The starting design was a nanobody of 114 residues, modelled against a bacterial PPC domain-containing protein. All the structures here are computed, and every verdict on binding comes from a prediction about the interface, with nothing measured.

The target sequence: MMNYKRIDDKIYISVDKGEFINQKLLEVSEIESLTSGWISGLGAISDVEIAYYDIDEKIYVKKIYDEDYELLSLTGNVTLLDQKPFIHTHISFSDTRFNAYGGHLFDAKVIAACELLILASPYKLNRKLNCNIGLSLWDL

The starting nanobody: QVQLQESGGGLVQAGGSLRLSCAASGSIFDIYYMGWYRQAPGKQREFVAISSDRYTIYAGSVKGRFTISRDNAKNTVYLQMNSLEPEDTAVYYCNVDTPQGSYWGQGTQVTVSA

Computed backbone of the complex, before any changes:
């Protein structure tokens, strides 16, 4: 599991074919004991599970995209939820006709390459449940 | 609200085996992960294993000896611990991650004697 390198506060990650993006982000975050960080990336993916948060029902409406796609952007962060790393990512991705889709990422499988950067910080950024929204948000 | 109940801890000699279980109940709608953490006396809580419906992740110190599994119909996660060593002695905590929060059990003691 040496497909990443940390140089100061920068963590460069190469996700191998067949691995899942949020799985790898969580694994690296646990190994590096991250307490906060910003995440960006791009690559090629399939078996994409994304969601849209229904504010009224307080649930994620999920959809699976099971073809091959270009991962155009991944943006997210790692924070603490009850003293352990918590991964929150959104993506945009395109099909062979260059139609674009996107949403809150549950996870996606890498089909060729996926390159990620975590900009880590020593700040212990905790999340706390917001009962009105039904999600654990940043506790600043 | 999610409630977690661990069982299966105990005293075992080195080289032995234990199987932990954790049943989750309550309003369990969207689970990201179910898993196990442990805390030895005087040490920080550390990751042991987690499972989603698509993959599992293990800490290096337990890889090849411990196996996590899930029964999604019962919302139950298991940890089969083989080839136990004295350094595995700890309180083992069940954990469930959801969009609403992270939930923890009370813990179950595992003690491995030489």
């Amino acid at each position: 599991m040496m497909n990443y390198k940390r140089i100061d506060d920068k963590i460069y990650i190469s996700v191998d074919k067949g691995e899942f993006i949020n799985q790898k982000l969580l694994e690296v975050s646990e190994i590096e004991s991250l307490t906060s960080g910003w995440i960006s990336g791009l690559g090629a993916i399939s078996d994409v599970e994304i969601a849209y948060y229904d504010i009224d029902e307080k649930i994620y409406v999920k959809k699976i995209y099971d073809e091959d796609y270009e991962l155009l952007s991944l943006t997210g962060n790692v924070t603490l939820l009850d003293q352990k790393p918590f991964i929150h990512t959104h993506i945009s991705f395109s099909d062979t006709r260059f139609n674009a889709y996107g949403g809150h990422l549950f996870d996606a499988k890498v089909i060729a390459a996926c390159e990620l950067l975590i900009l880590a910080s020593p700040y212990k950024l905790n999340r706390k449940l917001n009962c009105n929204i039904g999600l654990s948000l940043w506790d600043l | 609200q999610v409630q977690l109940q661990e069982s299966g801890g105990g005293l075992v000699q080195a080289g032995g085996s234990l199987r932990l279980s954790c049943a989750a109940s309550g309003s369990i709608f969207d689970i990201y992960y179910m898993g196990w953490y442990r805390q030895a006396p005087g040490k920080q809580r550390e990751f042991v294993a987690i499972s989603s419906d698509r993959y599992t992740i293990y800490a290096g110190s337990v890889k090849g000896r411990f196996t996590i599994s899930r029964d999604n119909a019962k919302n139950t996660v298991y940890l089969q611990m083989n080839s136990l060593e004295p350094e595995d002695t700890a309180v083992y905590y069940c954990n469930v991650d959801t969009p609403q929060g992270s939930y923890w059990g009370q813990g179950t003691q595992v003690t491995v004697s030489a």

Residues are numbered sequentially along each chain, with no antibody numbering scheme. The nanobody sat across a helix and neighbouring strands of the target, using all three binding loops and some framework. CDR1 lay against the target's Ile59, Phe86 and Phe106, while CDR2 reached the helix at Gln23 and Glu27 and the acidic Glu49. CDR3 paired its backbone with the target's Ser136 and helped surround its Lys84. Each round made swaps in the parent sequence, meaning the best design so far.

## Round 1

We began with R54N and D97R. The binder's Arg54 in CDR2 had packed on the target's Phe20, hydrogen-bonded to the Asp47 backbone and formed a salt bridge with Glu49. Its Asp97 in CDR3 had a salt bridge to the target's Lys84. With these swaps, predicted affinity fell sharply, and no reliable pose emerged. Plausibly, asparagine gave up one charge pair while arginine turned the other into a repulsion.

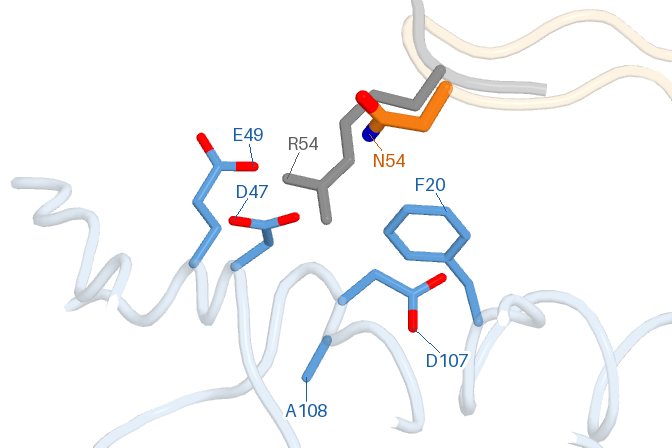
R54N laid onto the parent's pose, with the old side chain gray, the new one orange, and target residues including Phe20, Asp47 and Glu49 blue. Dashes in these pictures mark polar contacts in a single prediction; the discussion ignores those that don't recur across predictions.

## Round 2

Next came I50L and R54S, both in CDR2. Ile50 had only grazed the target's Leu26, while Arg54 held the contacts just described. Benchmarked against the parent sequence, the variant ranked lower for predicted binding. Its placement was uncertain, but serine has neither arginine's reach nor its charge, making position 54 the likelier culprit.

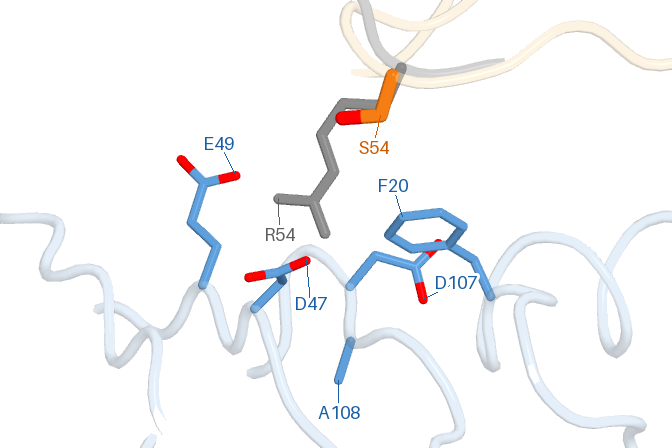
R54S beside the target's Phe20, Asp47 and Glu49.

## Round 3

This round paired Y55F with S102P. Tyr55 in CDR2 had rested on the target's Phe20, Gln23 and Asp107, hydrogen-bonding to the last. Ser102 in CDR3 lay against the target's Leu81 and Asp82. The swaps rendered the binder much less potent in the prediction, with no dependable pose. Both removed a hydroxyl, and proline also restricts the backbone; either change could have mattered.

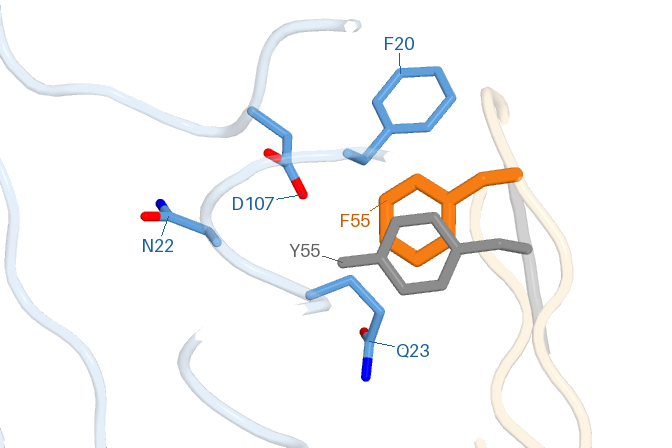
Y55F near the target's Phe20, Gln23 and Asp107.

## Round 4

Then came I57R and D97F. Ile57 in CDR2 had packed against Gln23 and Glu27 on the target's helix, and Asp97 was paired with the target's Lys84. The modelling suggested that these swaps greatly loosened binding, though it could not settle on a complex. A rigid phenyl ring may have fitted poorly at 97, but this pair alone could not assign blame.

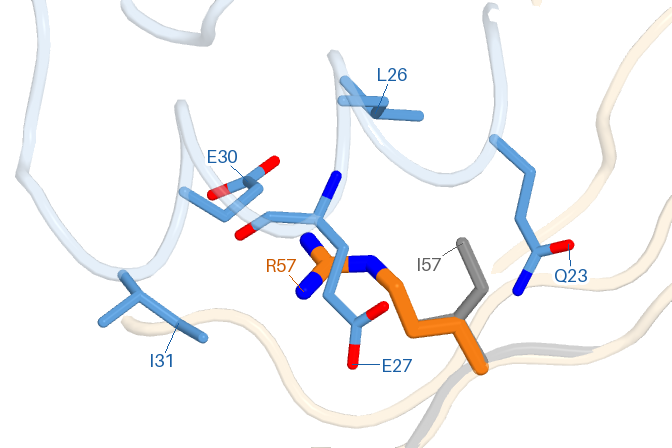
I57R laid onto the parent's pose near the target's Gln23, Glu27 and Glu30.

## Round 5

Here the swaps were Y33W and S102N. Tyr33 in CDR1 had leaned on the target's Leu26, and Ser102 on its Leu81 and Asp82. With this pair, predicted affinity fell. Both replacements were bulkier, so crowding was possible, but there was no trustworthy structure in which to check.

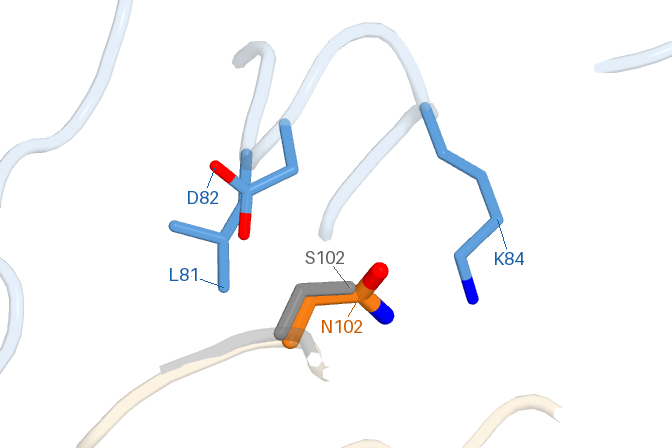
S102N beside the target's Leu81, Asp82 and Lys84.

## Round 6

R54I and I57N changed the residues facing the target's Glu49 and its helix, respectively. Against the parent sequence, this variant ranked far lower for predicted binding and could not be placed confidently. Asparagine, serine and now isoleucine at 54 had all accompanied losses, suggesting that this acidic patch preferred a long, positive side chain, although each came with a second swap.

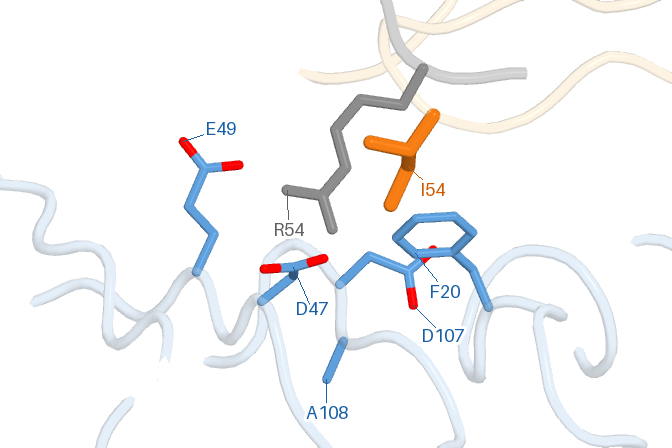
R54I laid onto the parent's pose near the target's Phe20, Asp47 and Glu49.

## Round 7

Now D30N was combined with I57R. Asp30 in CDR1 had only brushed the target's Ile59, Tyr60 and Lys62, while Ile57 lay on its Gln23 and Glu27. The pair rendered the binder more potent in the prediction, and both swaps were carried into a new parent sequence.

Asn30 hydrogen-bonded to the backbone of the target's Tyr60 and packed on Tyr60 and Phe106. Arg57 kept the helix packing and added a salt bridge to the target's Glu30. A neutral amide probably suited aromatic neighbours, and a positive charge the acidic helix, so either could have helped. Elsewhere, the binder's Tyr55 lost its hydrogen bond to the target's Asp107, and the binder's Asp53 moved near the target's like-charged Glu49. Since Arg57 was tolerated here, D97F became the stronger suspect in round 4.

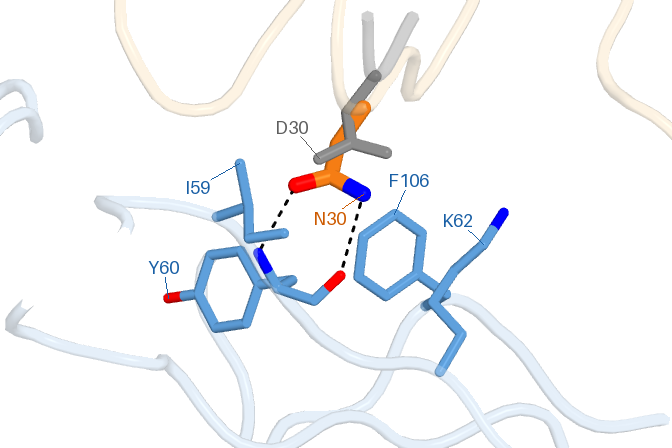
D30N beside the target's Ile59, Tyr60, Lys62 and Phe106.

## Round 8

R57H and G101V followed. Arg57 had bridged to the target's Glu30, while Gly101 in CDR3 scarcely met the target's Leu81 and Ser136. The calculation suggested much looser binding and gave no convincing pose. Shorter, mostly neutral histidine would struggle to keep the salt bridge, and valine may have constrained the loop.

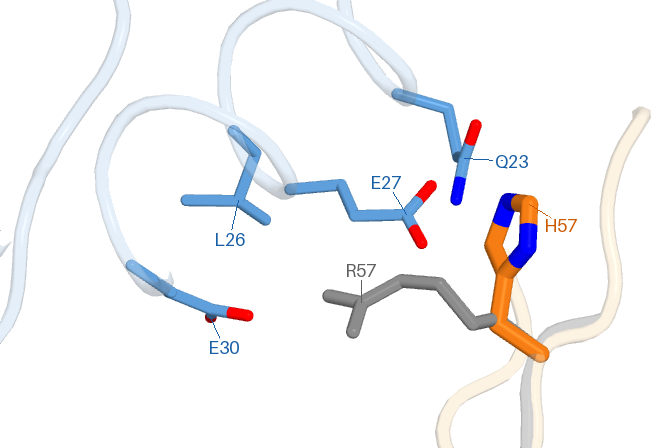
R57H laid onto the parent's pose near the target's Gln23, Glu27 and Glu30.

## Round 9

The next pair was N30V and D97E. Asn30 had engaged the target's Tyr60 and Phe106, and Asp97 still bridged to its Lys84. With these swaps, predicted affinity dropped. Val30 retained only the Phe106 contact, its side chain being unable to hydrogen-bond. Glu97 kept the salt bridge and reached the target's Phe86, but the binder's Pro99 lost its backbone bond to the target's Ser136. The missing hydrogen bonds may have outweighed the added packing.

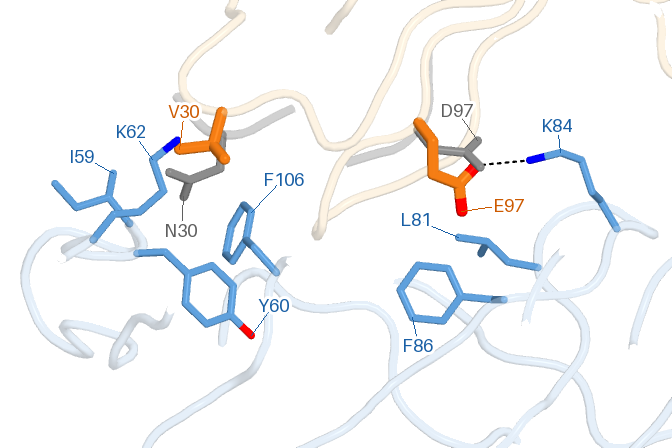
N30V and D97E among the target's Tyr60, Lys84, Phe86 and Phe106.

## Round 10

This round brought F29S and D97I. Phe29 in CDR1 had packed on the target's Ile59, and Asp97 had its salt bridge to the target's Lys84. Benchmarked against the parent sequence, the variant ranked far higher for predicted binding, and it became the new parent.

Ser29 still touched the target's Ile59. Ile97 gave up the salt bridge and packed on the target's Phe86. Meanwhile the binder's Ser102 gained a hydrogen bond to the target's Asp82, and Arg54 gained packing on the target's Asp47. A compact hydrophobic group may have suited Phe86 better than the charged residues or bulky ring tried earlier, since burying a charge costs its water shell. The contribution of Ser29 could not be separated out.

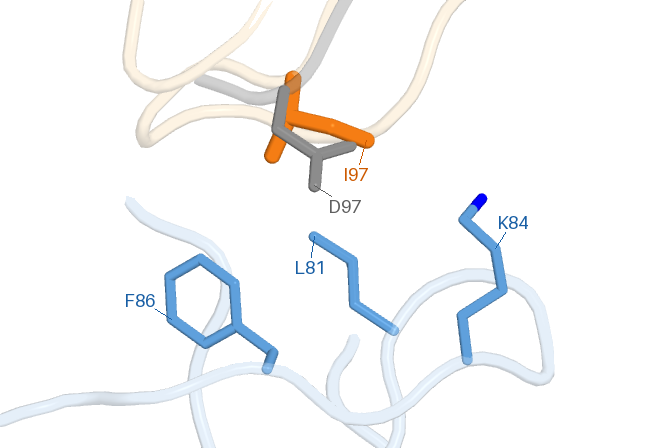
D97I beside the target's Leu81, Lys84 and Phe86.

## Round 11

Then came S29G and G101L, at residues that touched the target's Ile59 and skimmed its Leu81 and Ser136, respectively. They left the binder far less potent in the prediction. Gly29 made no lasting contact, while Leu101 reached the target's Leu129. The binder's Asp53 also lost a salt bridge to the target's Lys62, and Arg54 its packing on the target's Asp47. Local gains in CDR3 may have come at the cost of seating the other loops.

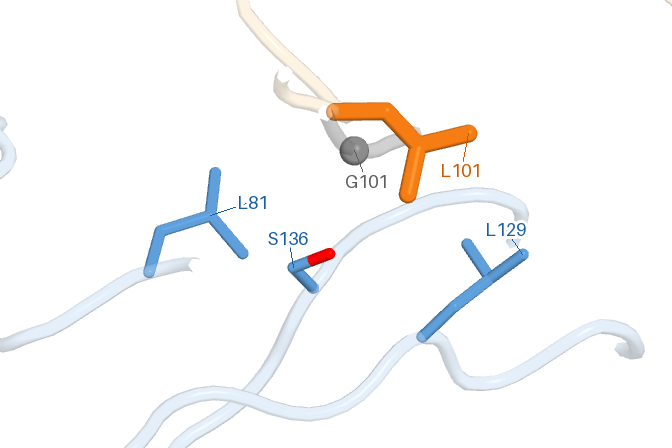
G101L near the target's Leu81, Leu129 and Ser136.

## Round 12

Y55W was tried with G101P. Tyr55 now packed only on the target's Gln23, and Gly101 remained at the edge of the interface. The modelled complex suggested that the pair greatly weakened binding. Yet Trp55 added packing on the target's Phe20 and a hydrogen bond to its Asp107, and Pro101 touched the target's Leu129. These contacts did not explain the loss; proline may have denied CDR3 a shape that glycine allowed.

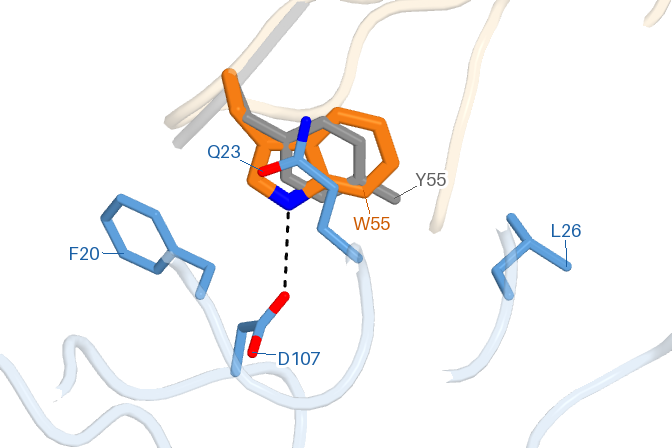
Y55W beside the target's Phe20, Gln23 and Asp107.

## Round 13

Next were R57N and S102G. Arg57 had packed on the target's Glu27 and bridged to Glu30, while Ser102 hydrogen-bonded to the target's Asp82. With these swaps, predicted affinity fell steeply, and the pose was unresolved. Asparagine was probably too short to span the helix surface, and glycine had no hydroxyl to offer.

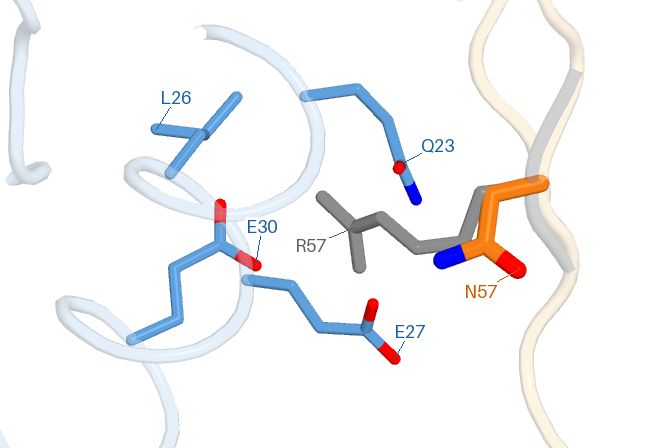
R57N laid onto the parent's pose near the target's Gln23, Glu27 and Glu30.

## Round 14

G101Y and S102T changed neighbours in CDR3, one hardly touching the target and the other bonded to its Asp82. Compared with the parent sequence, the variant ranked far lower for predicted binding, without a reliable pose. Threonine retained a hydroxyl, so suspicion fell more on position 101, where valine, leucine and proline had also accompanied large losses.

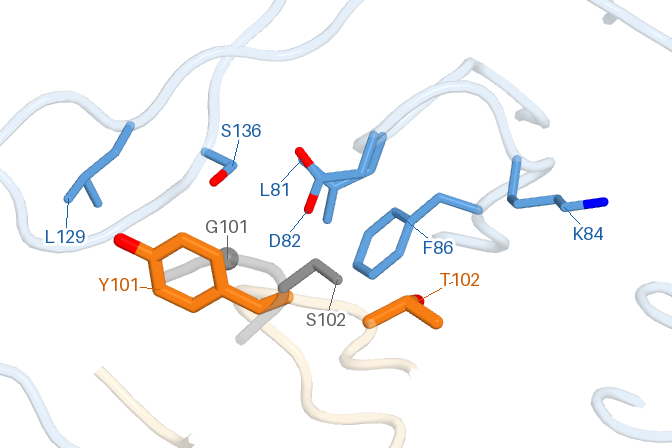
G101Y and S102T near the target's Leu81, Asp82, Leu129 and Ser136.

## Round 15

Here R57M joined P99I. Arg57 had engaged the target's Glu27 and Glu30; Pro99 in CDR3 had packed on the target's Tyr60 and paired backbones with its Ser136. The swaps rendered the binder about as potent as before in the prediction, and the parent sequence stayed.

Met57 packed on the target's Gln23 and Glu27 without a salt bridge. Ile99 kept proline's contacts and added the target's Leu135, although the binder's Gln100 lost its bond to the target's Gly134 backbone. Either both swaps were nearly neutral, or extra packing offset the lost polar contacts.

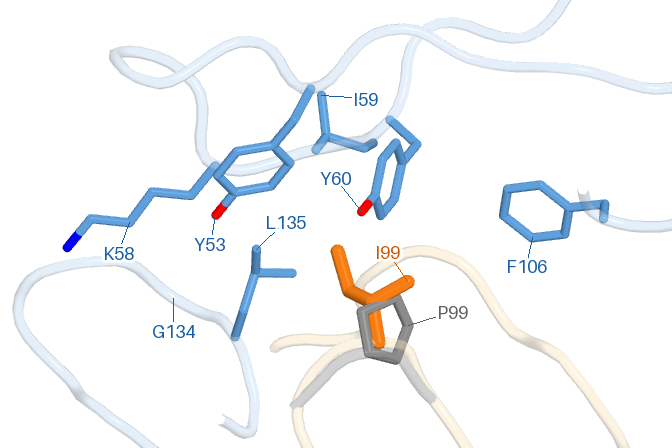
P99I beside the target's Tyr60, Gly134 and Leu135.

## Round 16

S29M and Y32W both lay in CDR1. Ser29 had touched the target's Ile59, while Tyr32 packed on its Phe86 and Phe106 and hydrogen-bonded to its His104. The modelling pointed to much looser binding, with no well-defined complex. Tryptophan may have overfilled the aromatic site while removing tyrosine's hydroxyl, though methionine could have contributed.

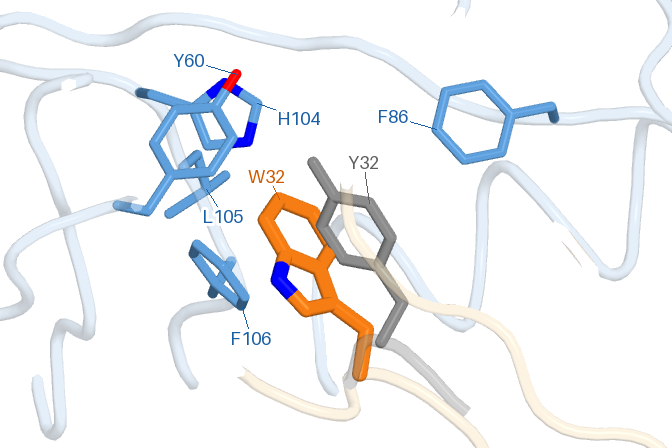
Y32W laid onto the parent's pose near the target's Phe86, His104 and Phe106.

## Round 17

This round combined T56K and P99D. Thr56 in CDR2 had no persistent target contact, whereas Pro99 lay on the target's Tyr60 and bonded to its Ser136. With this pair, predicted affinity fell heavily, and the placement was unreliable. Aspartate probably suited that nonpolar site less than proline or isoleucine did, though the lysine's effect was unknown.

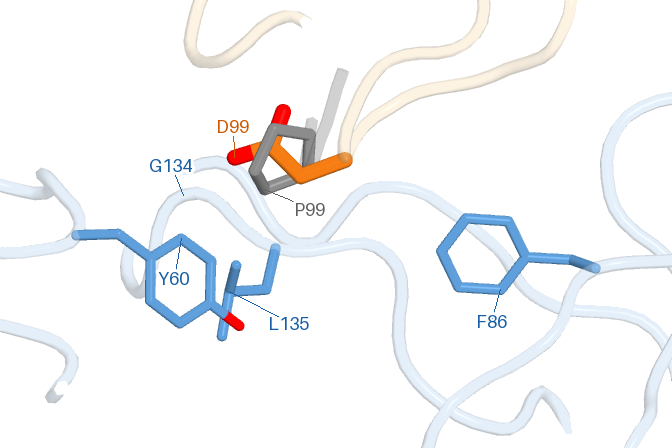
P99D near the target's Tyr60, Phe86 and Leu135.

## The resulting design

The best design came from round 10 and carried F29S, D30N, I57R and D97I. It ranked far above the start for predicted binding, with moderate confidence in its interface.

Its sequence: QVQLQESGGGLVQAGGSLRLSCAASGSISNIYYMGWYRQAPGKQREFVAISSDRYTRYAGSVKGRFTISRDNAKNTVYLQMNSLEPEDTAVYYCNVITPQGSYWGQGTQVTVSA

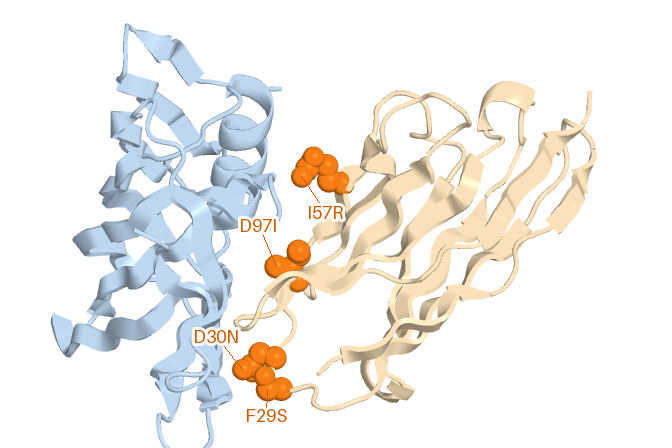
The whole final complex, with the target pale blue, the binder pale orange and the side chains changed from the start as orange spheres.

So what did this target want? Because swaps always came in pairs, the position-by-position lessons are inferences. Around the target's aromatic Tyr60, Phe86 and Phe106, the predictions favored a binder with a neutral hydrogen-bonding amide at 30, tyrosine at 32, a compact hydrophobic residue at 97 and a nonpolar one at 99, with the CDR3 backbone paired to the target's Ser136.

On the acidic side, they favored the binder's Arg54 against the target's Asp47 and Glu49, and Arg57 along the helix, where methionine also seemed tolerable. They favored keeping the binder's Ser29 and Gly101, and Ser102 facing the target's Asp82. They argued against shortening 54, placing asparagine or histidine at 57, putting charge at 97 or 99, and enlarging 32, 33 or 101, even where a larger side chain made new contacts.